# Reading the interface between a minibinder and a MerR-type domain

The surface this binder covers is mostly helical: a patch of leucines, valines and alanines, with two arginines and a few loop residues alongside. It belongs to an HTH MerR-type domain-containing protein from Actinomycetes. Every structure and outcome here is computed, not measured.

Target sequence: MVAMLRIGELATYVGVTTRTVRFYHQQGLLDEPQRNTTGYRLYDGEAVLRLSRVVALASAGVPLARVHELLDASQE

Starting binder, 87 residues: QNSEFRIKVIEKVALVYFNFEDKLEKAILSGNSKEVEKLERKYFKIPFSKKERKIFKEVYRQNKHLRKLFGSSAGNALFRYILYKDD

Predicted structure:
């Protein structure tokens, strides 16, 4: 499993475009990731999982506001 | 069935799956095998009606992102249970 991905690698792995990834950042659905020393975003496995969940729910027709609530409804 | 009910079924399955997967990951990382068994028993008891399972099967079959999401790792056994409970 790749530990850190750039935005293009993330988008390809999930099966979306980088424009879609940036759109979900703008919607507040993705956490701001770590950045390398030159300032590029680096995505870890948690980011891959969160994006995969966002894309799956949105593509199934769940409104984005509900996607946000579902993903943030964690319990311990 | 209407689109609102269909969306609520998708949300119910997602909430169950995400909570199970998140808790299962934490239990595995801490080496707590008894917690893993407890989580499996708890989450395999959650009731889904035949209508809810039928709706989710249809959405699952038509949605490649759901298939990719639920075809990965540790929560897969739960989703196989939800989809195919009645043997």
């Amino acid at each position: 499993m790749v530990a850190m991905l750039r935005i293009g690698e993330l988008a390809t792995y999930v099966g979306v475009t980088t424009r879609t990834v940036r759109f979900y950042h703008q919607q507040g659905l993705l956490d701001e990731p770590q950045r390398n020393t030159t300032g590029y975003r680096l995505y870890d496995g948690e980011a891959v999982l969160r994006l995969s969940r966002v894309v799956a729910l949105a593509s199934a027709g769940v409104p984005l506001a509900r996607v946000h609530e579902l993903l943030d409804a964690s319990q311990e | 069935q209407n689109s609102e009910f269909r969306i609520k079924v998708i949300e119910k399955v997602a909430l169950v799956y995400f909570n199970f997967e998140d808790k299962l990951e934490k239990a595995i990382l801490s080496g707590n095998s008894k917690e893993v068994e407890k989580l499996e028993r708890k989450y395999f008891k959650i009731p889904f009606s035949k209508k809810e399972r039928k709706i989710f099967k249809e959405v699952y079959r038509q949605n490649k992102h759901l298939r990719k999401l639920f075809g990965s790792s540790a929560g897969n056994a739960l989703f196989r249970y939800i989809l195919y409970k009645d043997d």

The binder meets this surface mainly through its first and fourth helices. Each candidate makes substitutions in the reference, the best binder so far, and is compared with it.

## Phenylalanine 18 to tyrosine, histidine 65 to glutamine, leucine 69 to asparagine

In the first helix, Phe18 rests on the target's Arg53, Leu57 and Leu71. In the fourth, His65 touches target Val55 and Ala56, and Leu69 touches target Ser52, Arg53 and Ala56. Do these substitutions leave affinity intact?

Prediction: No, affinity drops sharply.

No reliable complex emerges. Each substitution brings polar atoms to a largely nonpolar surface, where shedding water is probably costly.

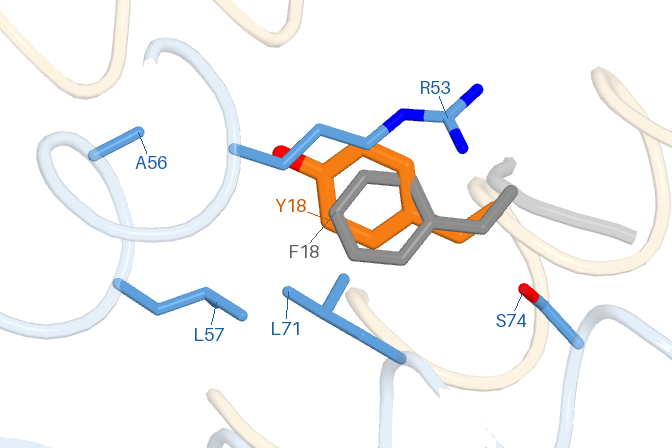
Phenylalanine 18 to tyrosine near target Arg53, Leu57 and Leu71, with the old side chain gray, the new orange and target residues blue. Here and below, any dashes link polar atoms that lie close in one sampled model; the text follows the consensus of the predictions, so the two can differ.

## Glutamate 11 to leucine, alanine 14 to tyrosine

Glu11 forms a salt bridge with the target's Arg66 and touches its Leu70, while Ala14 grazes its Leu57. Does this pair improve binding?

Prediction: No, it makes binding much worse.

The binder's placement becomes uncertain. Leucine cannot pair with a charge, and tyrosine may not fit alanine's space.

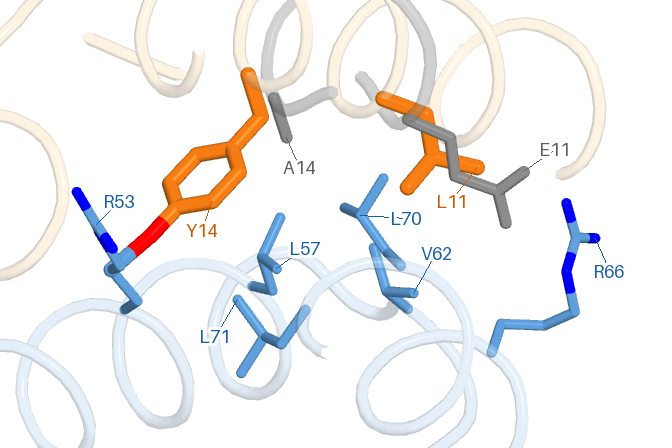
Glutamate 11 to leucine and alanine 14 to tyrosine near target Leu57, Arg66 and Leu70.

## Serine 3 to proline, isoleucine 7 to glutamine

Early in the first helix, Ser3 makes no lasting contact, and Ile7 lies against the target's Gly61, Val62 and Pro63 loop. Would these substitutions make the complex more or less stable?

Prediction: More stable. This candidate becomes the reference.

Pro3 stays off the target, and Gln7 touches only target Pro63, so contacts do not explain the gain. Proline may suit the helix's first turn, or glutamine the interface's watery edge.

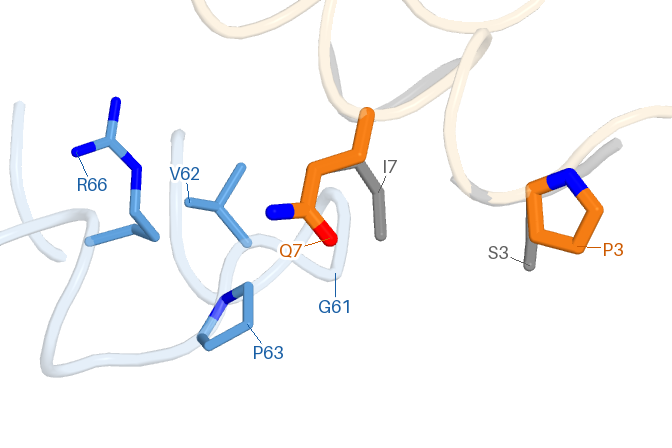
Isoleucine 7 to glutamine and serine 3 to proline, with target Gly61, Val62 and Pro63.

## Glutamine 7 to aspartate, leucine 15 to isoleucine, phenylalanine 18 to histidine

Gln7 meets the target's Pro63, Leu15 its Ala73, and Phe18 its Arg53, Leu57, Leu71 and Ser74. Would one anticipate this candidate binding less well than the reference?

Prediction: Yes, far weaker binding is anticipated.

No arrangement is convincing. Polar histidine may suit the leucines poorly, and aspartate and isoleucine both favor helices less than the residues they replace.

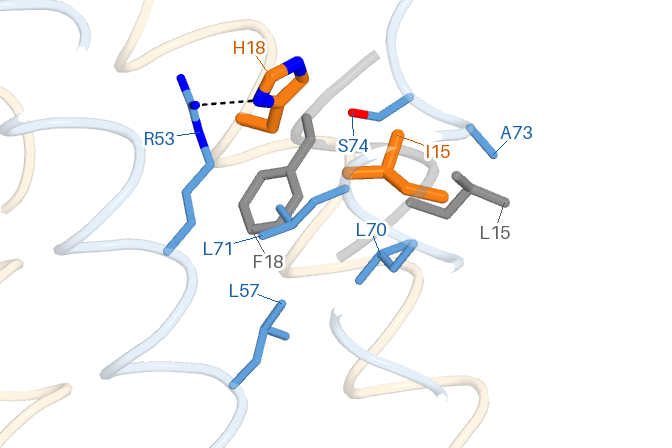
Phenylalanine 18 to histidine and leucine 15 to isoleucine near target Leu57, Leu71 and Ala73.

## Asparagine 63 to serine, leucine 66 to histidine

From a binder loop, Asn63 hydrogen-bonds to the side chain and backbone of target Ser59. Nearby, Leu66 covers target Ala56. Is this candidate a poorer binder?

Prediction: Yes, a much poorer one.

The complex is left undefined. Serine may be too short for those bonds, and histidine too polar for the alanine.

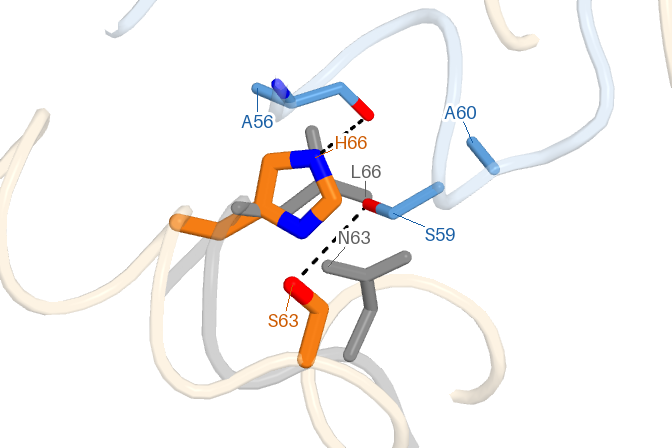
Asparagine 63 to serine and leucine 66 to histidine near target Ala56 and Ser59.

## Glutamate 11 to valine, leucine 66 to phenylalanine

Glu11 pairs with the target's Arg66, and the binder's Leu66 contacts target Ala56. Does affinity survive these substitutions?

Prediction: No, affinity drops. The reference stands.

Val11 touches target Arg66 and Leu70, and Phe66 spreads over target Ala56, Leu57 and Ala60. The extra packing may not repay the lost salt bridge.

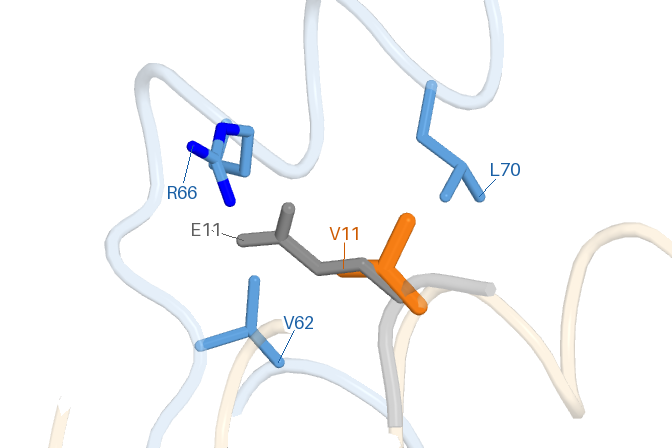
Glutamate 11 to valine near target Val62, Arg66 and Leu70.

## Glutamine 7 to arginine, lysine 23 to arginine

Gln7 sits on target Pro63, while Lys23, farther along the same helix, has no persistent partner. Do two arginines improve binding?

Prediction: No, they make binding worse.

Arg23 hydrogen-bonds to the backbone of target Glu76, and Arg7 touches target Val62 and Pro63. But Arg7 also approaches the target's Arg66, and repulsion plausibly outweighs those gains.

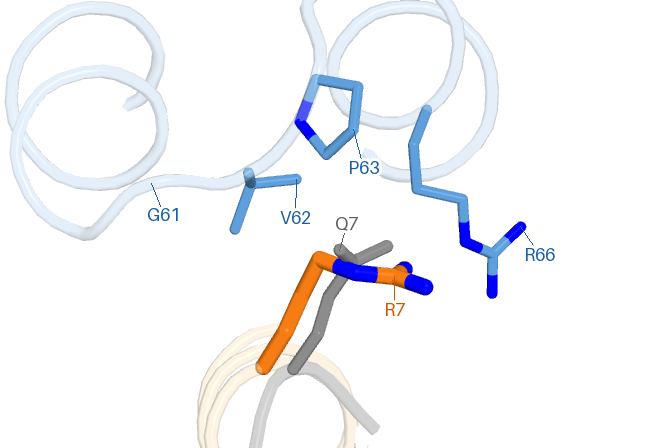
Glutamine 7 to arginine near target Val62, Pro63 and Arg66.

## Isoleucine 10 to phenylalanine, lysine 68 to tryptophan

Ile10, in the first helix, contacts target Ala60. Lys68, in the fourth, hydrogen-bonds to the backbone of target Tyr13. With these substitutions, would the complex be more or less stable?

Prediction: Far less stable.

No dependable binding position appears. Either ring could crowd the interface, and lysine's hydrogen-bonding amine is gone.

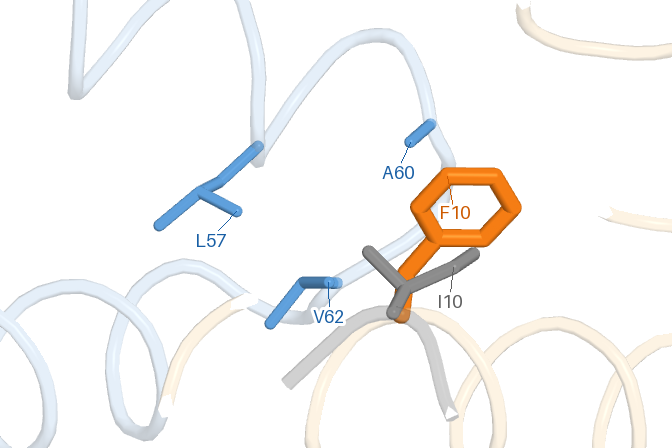
Isoleucine 10 to phenylalanine near target Leu57, Ala60 and Val62.

## Phenylalanine 18 to valine, lysine 23 to isoleucine

Phe18 spans the target's Arg53, Leu57, Leu71 and Ser74, whereas Lys23 has no regular contact. Would one anticipate weaker binding?

Prediction: Yes, much weaker.

The binder cannot be placed with confidence. Valine probably falls short of the leucines, though isoleucine may also contribute.

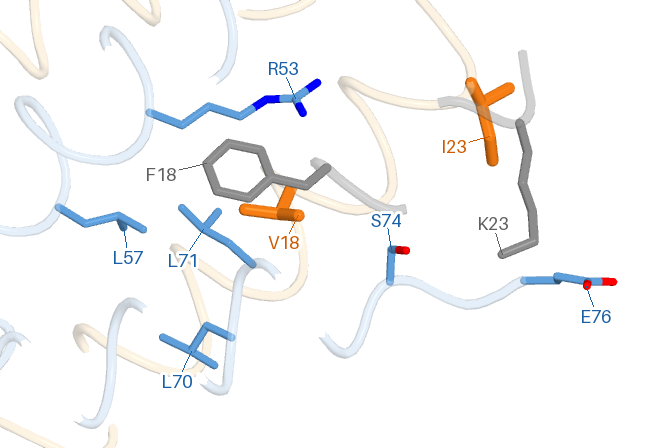
Phenylalanine 18 to valine and lysine 23 to isoleucine near target Leu57, Leu71 and Glu76.

## Glutamate 11 to aspartate, glutamate 21 to aspartate

These glutamates form salt bridges with target Arg66 and Arg53, respectively. Is the aspartate candidate a poorer binder?

Prediction: Yes, far poorer.

The charges remain, yet no credible complex forms. One carbon shorter, aspartate may miss the arginines or loosen the helix.

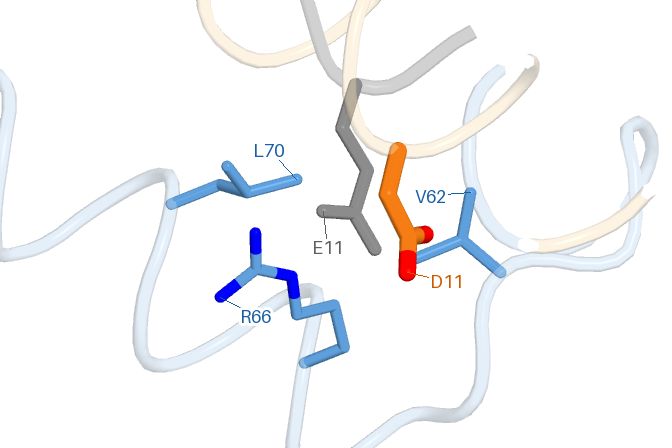
Glutamate 11 to aspartate near target Arg66 and Leu70.

## Asparagine 19 to threonine, aspartate 22 to asparagine

Late in the first helix, Asn19 touches target Ser74, and Asp22 forms a salt bridge with target Arg53. Do these substitutions leave affinity intact?

Prediction: Affinity actually increases greatly. This is the new reference.

Thr19 only brushes target Ser74, while Asn22 hydrogen-bonds to target Arg53 and to Ser74's side chain and backbone. An amide both donates and accepts hydrogen bonds, which may explain the gain, although threonine's share is unknown.

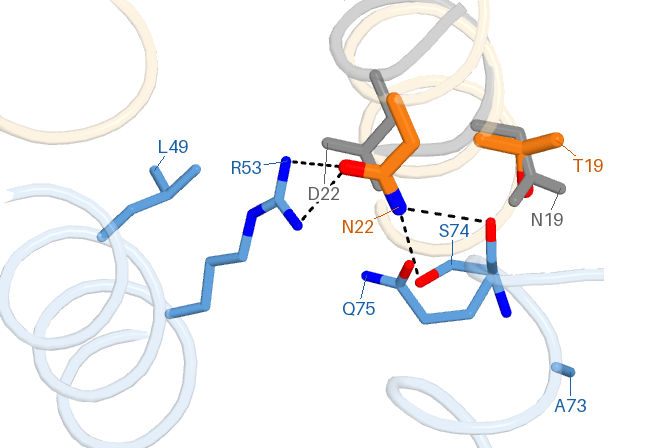
Aspartate 22 to asparagine and asparagine 19 to threonine near target Arg53 and Ser74.

## Histidine 65 to phenylalanine, leucine 66 to isoleucine, lysine 68 to arginine

His65 contacts the target's Val55 and Ala56, Leu66 its Ala56, and Lys68 the backbone of its Tyr13. Does this fourth-helix trio improve binding?

Prediction: Yes. All three carry forward into the reference.

Phe65 keeps histidine's contacts and adds target Gly15, Val16 and Ser59. Ile66 adds target Ala60, and Arg68 bonds to the backbone of target Val14. Broader nonpolar coverage probably helps, but no single substitution can claim the credit.

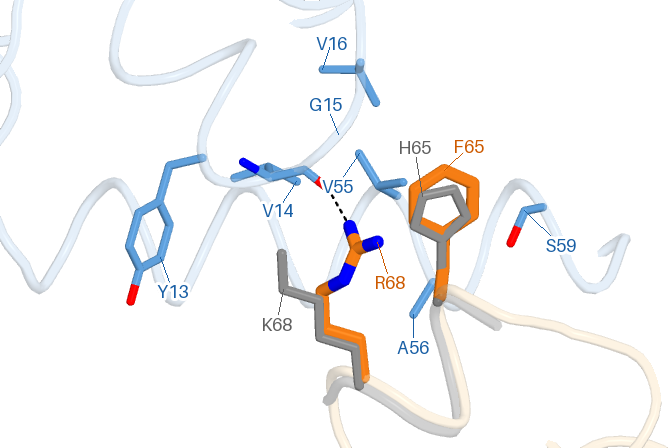
Histidine 65 to phenylalanine and lysine 68 to arginine near target Val14, Gly15, Val16 and Val55.

## Phenylalanine 18 to methionine, leucine 83 to phenylalanine

Phe18 lies on target Arg53, Leu57 and Leu71. Leu83, in the fifth helix, makes no sustained contact. Would the substituted complex be more or less stable?

Prediction: About equally stable. The reference is kept.

Met18 retains those partners and adds target Leu70 and Ser74, while Phe83 stays clear. A long, nonpolar chain can apparently stand in for the ring.

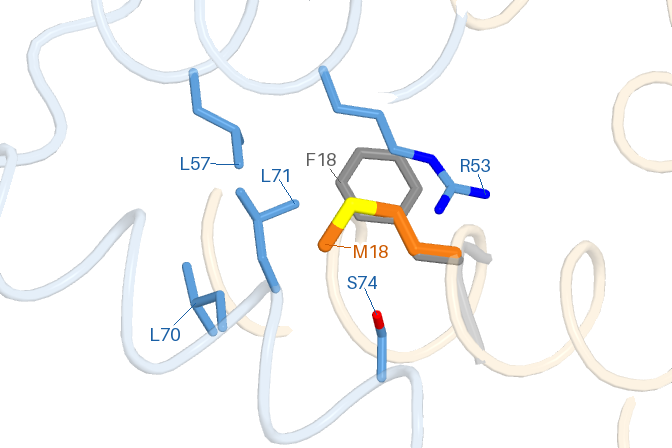
Phenylalanine 18 to methionine near target Leu57, Leu70 and Leu71.

## Glutamine 7 to phenylalanine, threonine 19 to serine

Gln7 touches target Pro63, and Thr19 skims target Ala73 and Ser74. Would one anticipate weaker binding than with the reference?

Prediction: Yes, far weaker.

Both new residues keep those partners, though the binder's Ala14 loses target Leu57. The helix may shift, but the contacts hardly explain so large a decline.

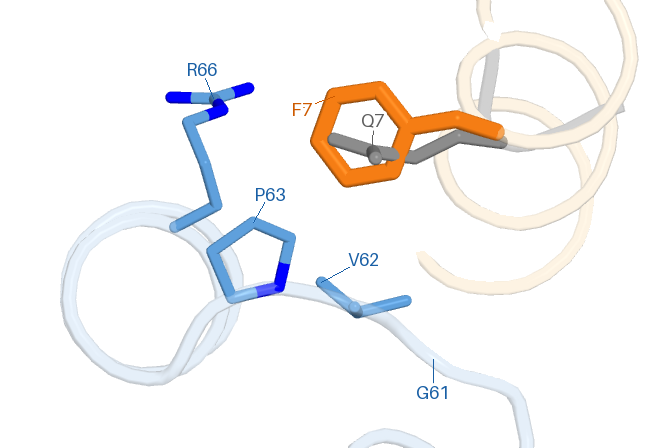
Glutamine 7 to phenylalanine near target Val62 and Pro63.

## Glutamate 11 to histidine, glutamate 21 to aspartate

Glu11 pairs with the target's Arg66 and Glu21 with its Arg53. Is this candidate a poorer binder?

Prediction: Yes, by a wide margin.

No trustworthy structure results. Histidine lacks the negative charge and aspartate has less reach, so both salt bridges may suffer.

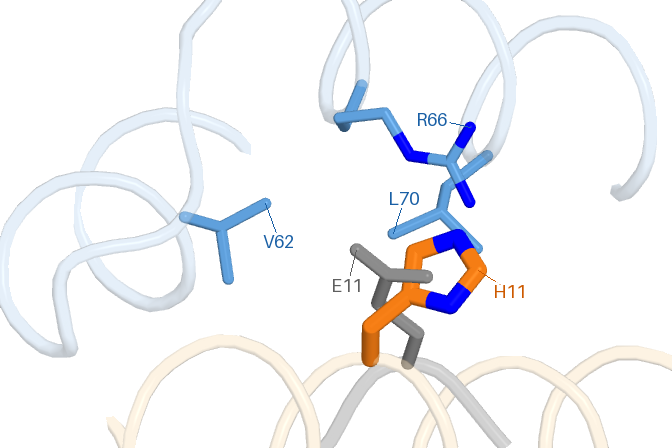
Glutamate 11 to histidine near target Arg66 and Leu70.

## Glutamate 11 to glycine, alanine 14 to asparagine, leucine 15 to asparagine

Glu11 engages the target's Arg66 and Leu70, Ala14 its Leu57, and Leu15 its Ala73 and Ser74. Is affinity preserved?

Prediction: No, it falls steeply.

The docking becomes unreliable. Glycine and asparagine probably weaken the helix, besides removing a charge and nonpolar packing.

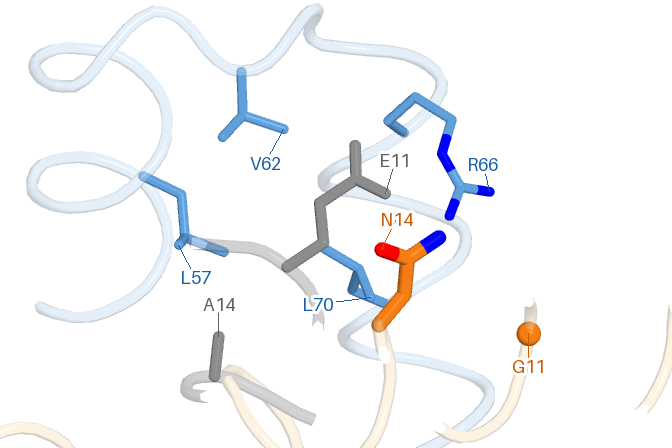
Alanine 14 to asparagine and glutamate 11 to glycine, laid onto the reference's pose near target Leu57 and Arg66.

## Asparagine 22 to aspartate, phenylalanine 65 to alanine, arginine 68 to phenylalanine

Asn22 bonds to target Arg53 and Ser74, Phe65 stretches from target Gly15 and Val16 to Val55, Ala56 and Ser59, and Arg68 bonds to target Val14's backbone. Do these substitutions improve binding?

Prediction: No, they make it worse.

Asp22 regains its salt bridge but loses target Ser74. Ala65 reaches only target Val55 and Ala56, and Phe68 leans on target Tyr13 and Val14 without a hydrogen bond. Any of these losses could matter.

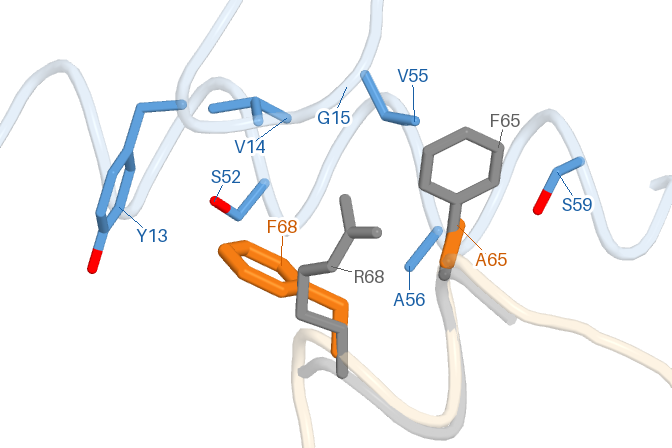
Phenylalanine 65 to alanine and arginine 68 to phenylalanine near target Tyr13, Val14, Val55 and Ala56.

## Alanine 14 to glutamine, leucine 15 to valine

Ala14 sits against the target's Leu57, and Leu15 against its Ala73 and Ser74. Would this complex be more or less stable?

Prediction: Much less stable.

The binder finds no well-defined position. Like tyrosine and asparagine, glutamine may be too large at position 14, and valine shortens the reach of position 15.

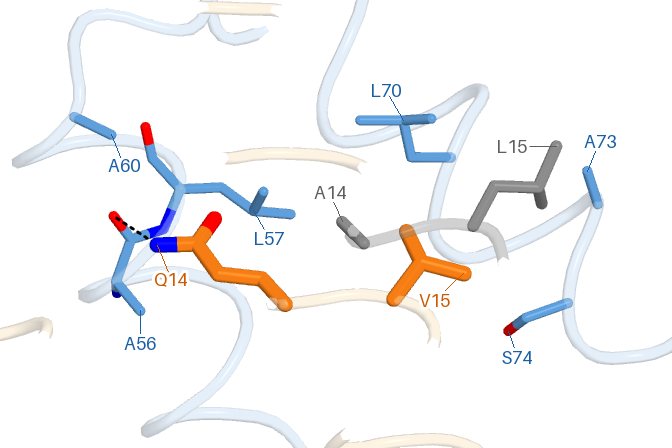
Alanine 14 to glutamine and leucine 15 to valine near target Leu57, Ala73 and Ser74.

## What this target wants from a binder

The best design carries Pro3, Gln7, Thr19, Asn22, Phe65, Ile66 and Arg68. It is predicted to bind far better than the starting binder, through a confidently modelled interface.

Final sequence: QNPEFRQKVIEKVALVYFTFENKLEKAILSGNSKEVEKLERKYFKIPFSKKERKIFKEVYRQNKFIRRLFGSSAGNALFRYILYKDD

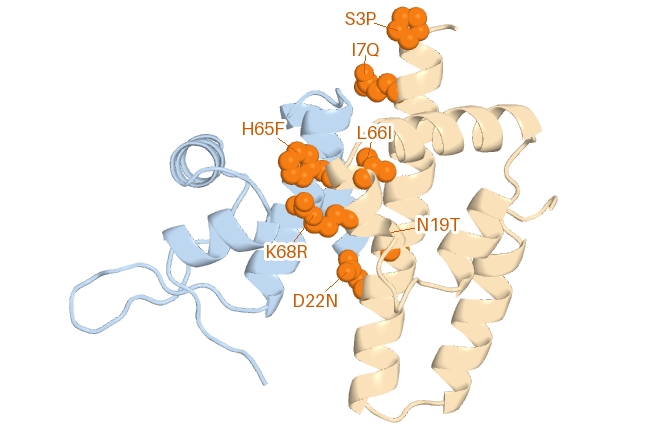
The final complex, with the target pale blue, the binder pale orange and side chains that differ from the start as orange spheres.

Because substitutions came in groups, lessons about single positions are inferences. On the binder's first helix, the predictions favor a nonpolar face: Ile10, a small Ala14, Leu15, and phenylalanine or methionine at 18 against the target's leucines. Around it, they favor Glu11 and Glu21 reaching target Arg66 and Arg53, Asn22 linking target Arg53 and Ser74, and glutamine at 7.

Around the fourth helix, they favor Phe65, Ile66 and Leu69 over target Ala56 and its neighbors, with Asn63 and Arg68 bonding to the target's backbone.

They disfavor polar groups on the nonpolar face, bulk at 10 or 14, shortened or neutralized glutamates, and positive charge near target Arg66. Extra contacts alone do not ensure better predicted binding.